# Designing a minibinder for a hemerythrin domain protein

Our target is the hemerythrin HHE cation binding domain-containing protein.

Target sequence: MDAITLLKNDHDAVEKLLEELAQSTPRAVKKRTELLEKIRVELKAHTTIEEEIFYPAFKASGNQSDDDKMYFEALEEHRAAGDLVLPDLLATPVGNEKFSGRAKVLKELVTHHADEEEKEMFPRAKKLLDKATLASLGEKMAMRKAELVKQLKSDRG

Starting binder: NRRELRRLLRRIIRLLRQLIERSSGRERRFFRRWLRRARRRRRRSRRRPGESEEYYLEAYVYYAGVLLYLFRAALEAARARRNQ

The predicted pose of the binder on its target:
């Protein structure tokens, strides 16, 4: 599986979880708790393999100012979702009135980020990186993702 | 509240205009898309919201704050890049 297909699959998985979370009611405490844990693991693993493996390869292959801007914009979007909103959501009791809104905000940020990557960065990456390179990155990212998922589940217990 | 949301959206719109002025190509199109979204949200905030929009008003204020952070960071990066 090449890097871009892997990342698109990650986007679909996390967006599905976020949609389920956004549609849940405050009374669904067990469901919200389970969804939030899955989202934490999926989102952290996804952003980490992008930052460690995919984004550096994209930046290194880039030859236009827009390539660098895509790289830096993607990193800031990761910070907003992963360092600002996700921690706020994790710290919010699932029955609290603020939880529903923060879940929607996380969904909006992640959906926007994924959409921009799929419409702009990924097509550009296919022009900059050949099929063999994308396949090699995909193998590295899949192995790294498996390690991260195991670690993240173990860290939470 | 809606008043706070409108204040934040005005600030976001100003930042986006500055970013558009300092950008070109793909980056400019990106900021123009966000400008259209911010203007649309601002127009909606002038109307009486439906019940679900009122329920999520605090979340919209929170989100606008996050977007403000993002666009300020982008502007600072654009200014720093000018020196390189």
């Amino acid at each position: 599986m090449d890097a871009i297909t892997l990342l698109k699959n990650d986007h679909d998985a996390v967006e599905k979880l976020l949609e389920e979370l956004a549609q849940s009611t405050p009374r669904a405490v067990k469901k919200r708790t389970e969804l939030l844990e899955k989202i934490r693991v999926e989102l952290k693993a996804h952003t980490t393999i992008e930052e460690e493996i995919f984004y550096p390869a994209f930046k290194a292959s880039g030859n236009q100012s827009d390539d660098d801007k895509m790289y830096f914009e993607a990193l800031e979007e990761h910070r907003a979702a992963g360092d600002l909103v996700l921690p706020d959501l994790l710290a919010t009791p699932v029955g609290n009135e603020k939880f529903s809104g923060r879940a929607k905000v996380l969904k909006e940020l992640v959906t926007h980020h994924a959409d921009e990557e799929e419409k702009e960065m990924f097509p550009r990456a296919k022009k900059l990186l050949d099929k063999a390179t994308l396949a090699s990155l995909g193998e590295k990212m899949a192995m790294r993702k498996a390690e991260l998922v195991k670690q993240l589940k173990s860290d939470r217990g | 509240n809606r008043r706070e949301l409108r204040r934040l959206l005005r600030r976001i719109i100003r930042l986006l205009r500055q970013l558009i002025e300092r950008s070109s190509g793909r980056e400019r199109r990106f900021f123009r898309r966000w400008l259209r979204r911010a203007r649309r949200r601002r127009r909606r905030s002038r109307r009486r919201p439906g019940e679900s929009e009122e329920y999520y008003l605090e979340a919209y204020v929170y989100y606008a704050g996050v977007l403000l952070y993002l666009f300020r960071a982008a502007l600072e990066a654009a200014r720093a890049r000018r020196n390189q």

Every structure and outcome we discuss is a computed prediction, not an assay result.

## 1. p.Arg3Ala/p.Phe30Tyr

We begin with binder Arg3 in helix 1 and Phe30 in helix 2, whose contacts are unknown because the starting design has no reliable pose. The mutant is a better predicted binder and becomes our reference, the best design so far. Tyr30 lies against target Glu73, Glu77 and Glu116, hydrogen-bonding to Glu77, while Ala3 makes no lasting contact. The new hydroxyl plausibly helps, although we cannot separate the two mutations.

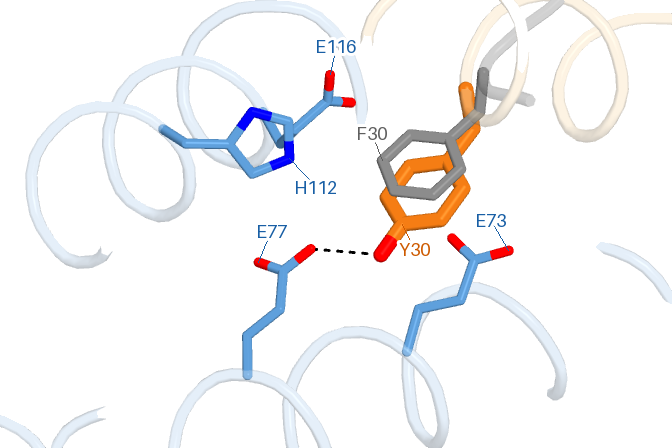
p.Phe30Tyr, old side chain gray and new orange, with target Glu73, Glu77, His112 and Glu116 in blue. Each close-up shows one of several predicted models, with close polar atoms joined by dashes; a bond that most other predictions lack is treated as absent in the text.

## 2. p.Trp34Ser/p.Ala59Ser

Binder Trp34, in helix 2, packs against and hydrogen-bonds to target His112, while Ala59, in helix 3, rests on target Gly101. Changing both to serine is predicted to diminish binding. The placement becomes uncertain, perhaps through losing the broad indole ring, perhaps through putting a hydroxyl in a tight spot.

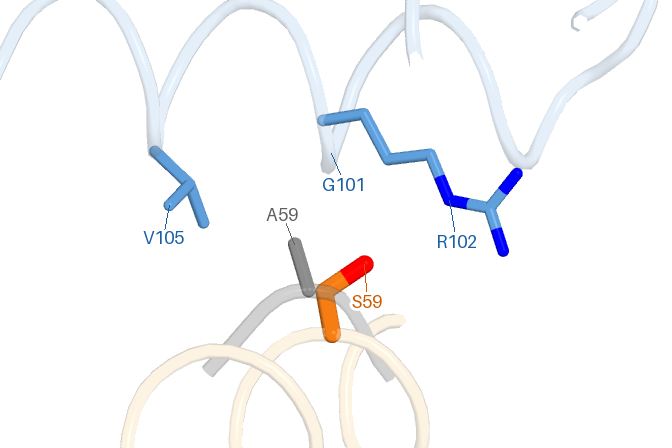
p.Ala59Ser near target Gly101, Arg102 and Val105.

## 3. p.Arg26Glu/p.Tyr30Glu

In helix 2, binder Arg26 forms salt bridges with target Asp66 and Glu73 and touches Met70 and Glu120. Tyr30 sits among target glutamates. We expect this mutant to be a far weaker binder. No convincing pose remains, probably because we are pushing negative charges toward an acidic surface.

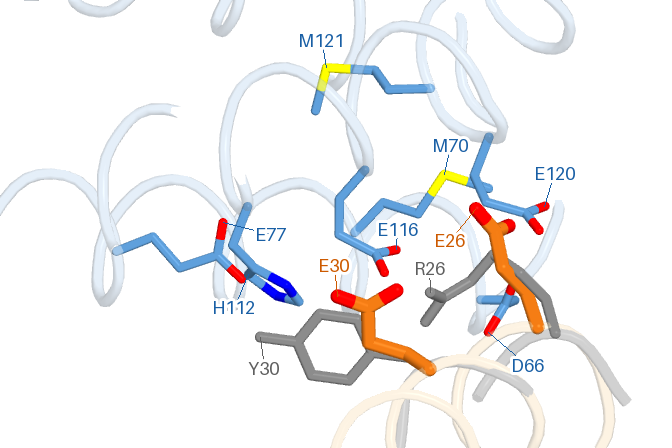
p.Arg26Glu/p.Tyr30Glu laid onto the reference pose, near target Asp66, Glu77, Glu116 and Glu120.

## 4. p.Glu58Ala

Binder Glu58, in helix 3, makes a salt bridge with target Lys98. Alanine is predicted to be tolerated, with little change, and we keep the reference. Ala58 has no steady partner, so that charge pair apparently contributes little.

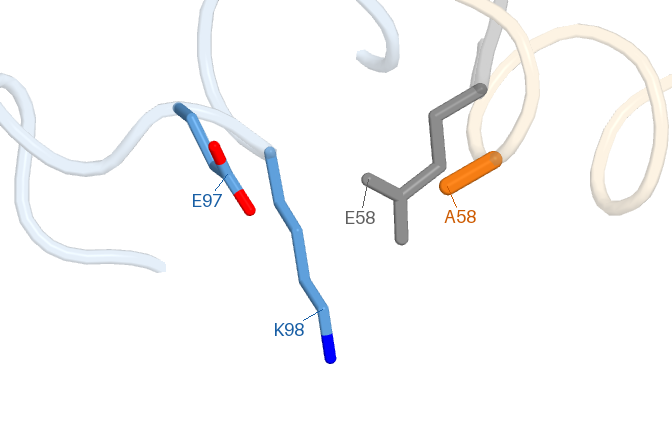
p.Glu58Ala beside target Glu97 and Lys98.

## 5. p.Tyr30Phe/p.Ala59Asp

Here we change binder Tyr30, hydrogen-bonded to target Glu77, together with Ala59, which lies on target Gly101. By the model, the mutant is much less likely to bind, and it has no dependable pose. Phenylalanine cannot make that hydrogen bond, and aspartate brings bulk and charge to a close approach. Either could be responsible.

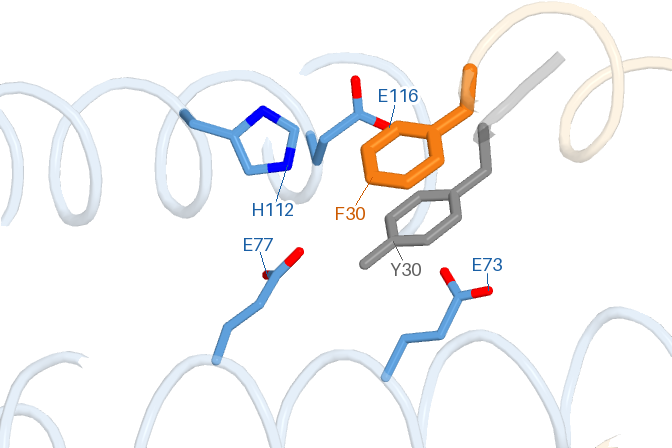
p.Tyr30Phe among target Glu73, Glu77, His112 and Glu116.

## 6. p.Glu27Gly

Binder Glu27, in helix 2, pairs with target Lys69 but also lies near the like-charged Glu73. Glycine is predicted to be damaging. The pose becomes unreliable, and we can suspect both the lost salt bridge and glycine's tendency to loosen helices.

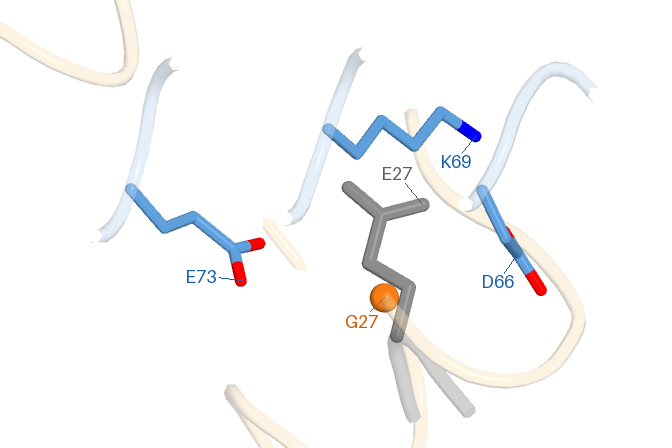
p.Glu27Gly near target Asp66, Lys69 and Glu73.

## 7. p.Ala74Leu

Binder Ala74, in helix 3, has no consistent contact with the target. Leucine is predicted to boost binding greatly, giving us a new reference. It reaches target Glu73 and Glu76. Why leucine against acids? Glutamate has a hydrocarbon stretch behind its charged tip, and leucine probably covers surface that alanine cannot reach.

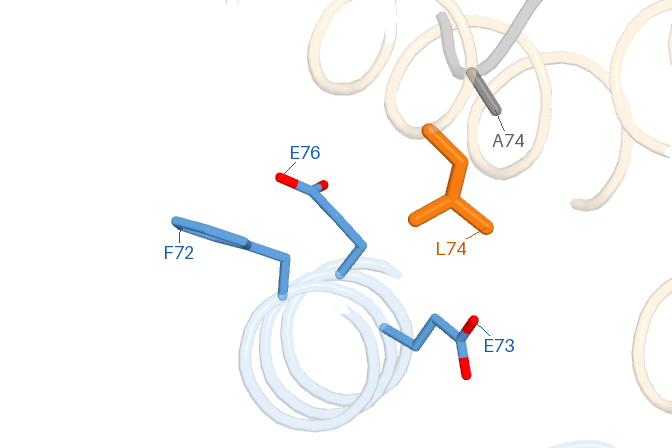
p.Ala74Leu beside target Phe72, Glu73 and Glu76.

## 8. p.Arg26Lys/p.Tyr63Ile

Binder Arg26 bridges target Asp66 and Glu73, while Tyr63, in helix 3, lies across target Val105, Glu108 and Leu109. The mutant is a far poorer predicted binder, with no trustworthy pose. Lysine keeps the charge but lacks arginine's forked hydrogen-bonding group, and isoleucine offers less surface than tyrosine. We cannot tell which matters more.

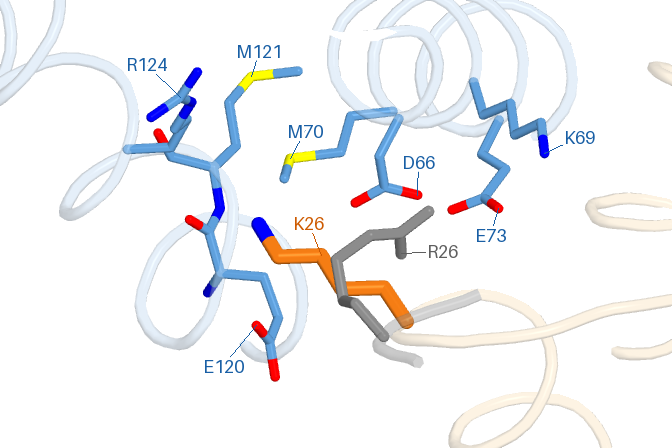
p.Arg26Lys laid onto the reference pose, near target Asp66, Met70, Glu73 and Glu120.

## 9. p.Arg33Tyr

Binder Arg33, in helix 2, forms a salt bridge with target Glu116. With tyrosine, the design is expected to be a stronger binder, so we carry it forward. Tyr33 packs against target His112, while binder Trp34 loses its hydrogen bond to that histidine and Tyr56 stops packing against target Lys104. Ring contact may help, but these trades do not clearly explain the gain.

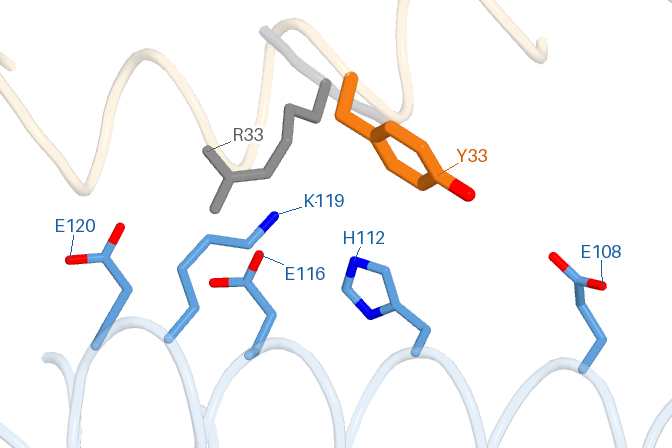
p.Arg33Tyr near target His112, Glu116 and Lys119.

## 10. p.Glu58Asp

In this reference, binder Glu58 pairs with target Lys98 and sits near the negatively charged Glu97. Aspartate leaves predicted binding essentially unchanged, and the reference stands. The shorter side chain keeps no steady contact, again suggesting a dispensable salt bridge.

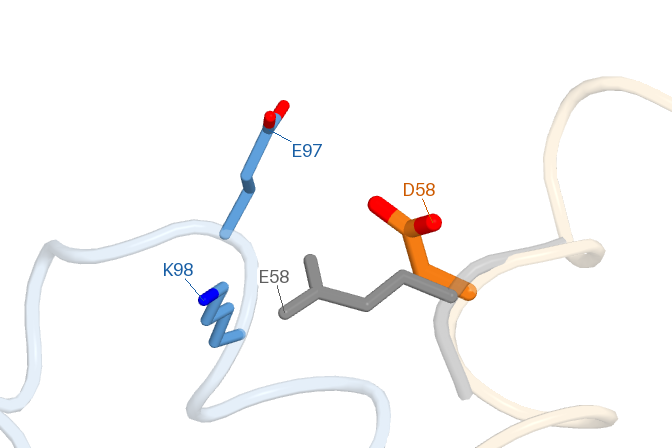
p.Glu58Asp beside target Glu97 and Lys98.

## 11. p.Arg37Asn

Binder Arg37, in helix 2, makes a salt bridge with target Glu108. The asparagine mutant is less likely to bind, by the model. Asn37 has no lasting partner. Binder Arg41 takes over Glu108, and near target Glu97, binder Tyr55 gains contact while Glu58 no longer sits close. These shifts apparently fail to offset losing a long, positive side chain.

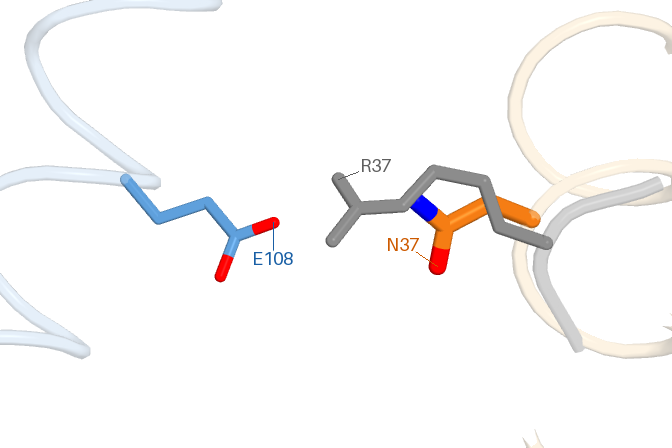
p.Arg37Asn opposite target Glu108.

## 12. p.Tyr69Ile/p.Leu70Met

In helix 3, binder Tyr69 touches target Arg79, Ala80 and Leu84, and Leu70 touches Glu76 and Glu77. Together, the mutations are predicted to be advantageous, and this becomes the reference. Ile69 touches only Leu84, while Met70 keeps both glutamates. Binder Val66 shifts from target Leu84 to Ala80, and Glu58 loses its salt bridge and its closeness to target Glu97. The helix may settle more comfortably, but neither mutation can take sole credit.

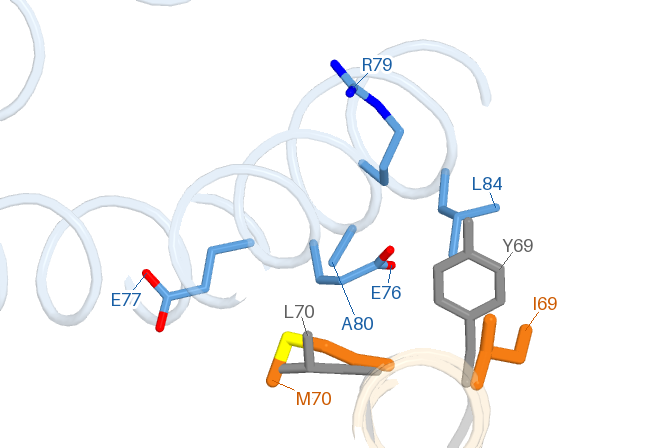
p.Tyr69Ile/p.Leu70Met with target Glu76, Glu77, Arg79, Ala80 and Leu84.

## 13. p.Gln18Glu

Binder Gln18, in helix 1, makes no regular contact with the target. Glutamate is predicted to be neutral, so we leave it behind. It finds no partner either, which probably explains why the added charge matters so little.

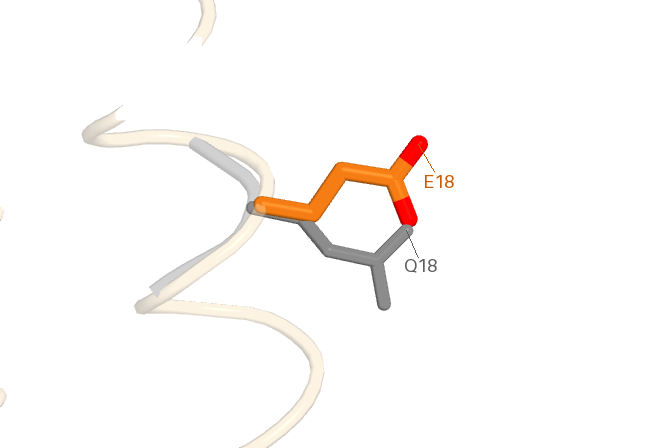
p.Gln18Glu, with no target residue close enough to draw.

## 14. p.Glu58Asp

We return to binder Glu58, which now rests against target Lys98 without a salt bridge. The mutant is expected to bind about as well as the reference, which we retain. Asp58 only grazes Lys98, consistent with an undemanding position.

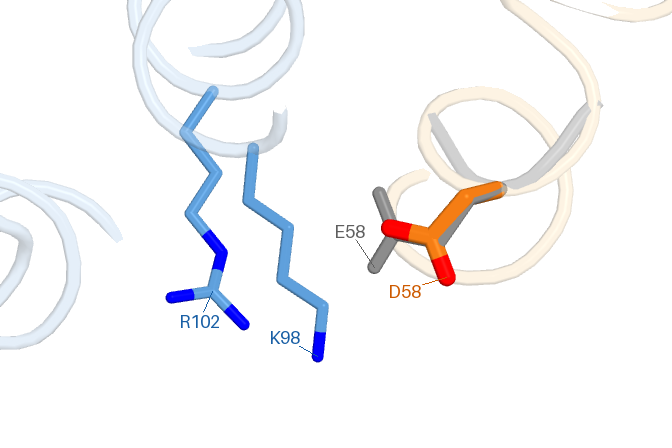
p.Glu58Asp near target Lys98 and Arg102.

## 15. p.Tyr33Arg/p.Val66Ile

Binder Tyr33 lies on target His112, and Val66, in helix 3, on target Ala80 and Val85. This pair is predicted to be tolerated, without displacing the reference. Arg33 regains target Glu116, and Ile66 adds Leu84. Elsewhere, binder Tyr56 packs against target Lys104 again, while Arg37 loses its bridge to Glu108. Gains and losses may cancel.

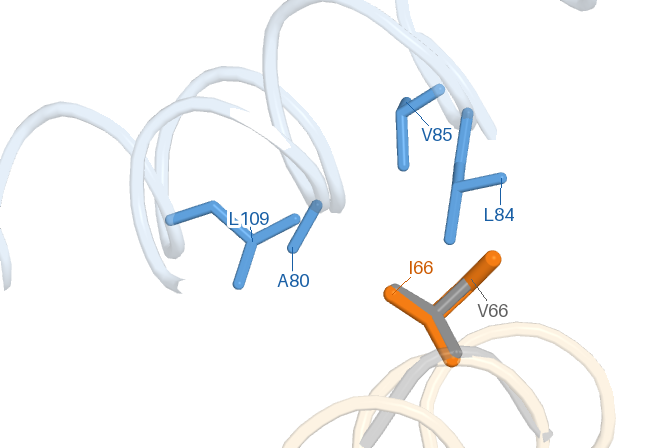
p.Val66Ile among target Ala80, Leu84, Val85 and Leu109.

## 16. p.Tyr33Gln

Now we replace binder Tyr33, the ring against target His112, on its own. Predicted binding hardly moves, and the reference stays. Gln33 merely brushes target His112, Glu116 and Lys119, and binder Arg37 again loses its salt bridge. In this background, neither the ring nor that bridge seems essential.

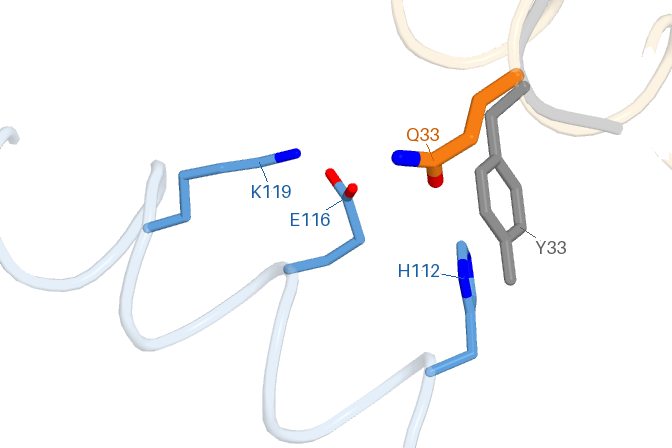
p.Tyr33Gln near target His112, Glu116 and Lys119.

## What this target wants

Our best design is mutant 12, carrying p.Arg3Ala/p.Phe30Tyr/p.Arg33Tyr/p.Tyr69Ile/p.Leu70Met/p.Ala74Leu. It is a far better predicted binder than the start, with a confidently modelled interface.

Final binder: NRAELRRLLRRIIRLLRQLIERSSGRERRYFRYWLRRARRRRRRSRRRPGESEEYYLEAYVYYAGVLLIMFRALLEAARARRNQ

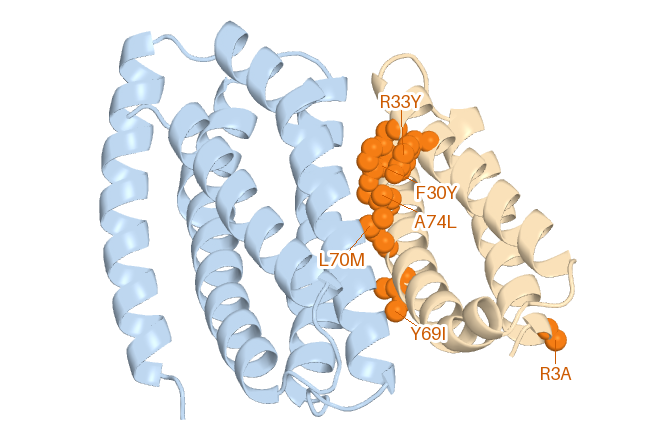
The final complex, target pale blue and binder pale orange, with side chains that differ from the start as orange spheres.

On binder helix 2, the predictions favor arginines at 26 and 37 facing target acids, Glu27 opposite target Lys69, Tyr30 hydrogen-bonding to target Glu77, and Trp34 against target His112. Position 33 is more permissive.

On helix 3, they favor a small Ala59 over target Gly101 and nonpolar side chains at 66, 69, 70 and 74, with Leu74 the clearest single gain. Binder Tyr62 and Tyr63 cover target Val105, with Tyr62 also hydrogen-bonding to Asp88, though it is never varied. Support for binder positions 26, 30, 34, 59 and 63 comes from paired mutations, so their individual weights remain uncertain.

The predictions argue against acids at binder positions 26 and 30, glycine at 27, shortening Arg37 to asparagine, and trimming the interface aromatics at 34 and 63. They show little preference among the residues tried at 18 and 58.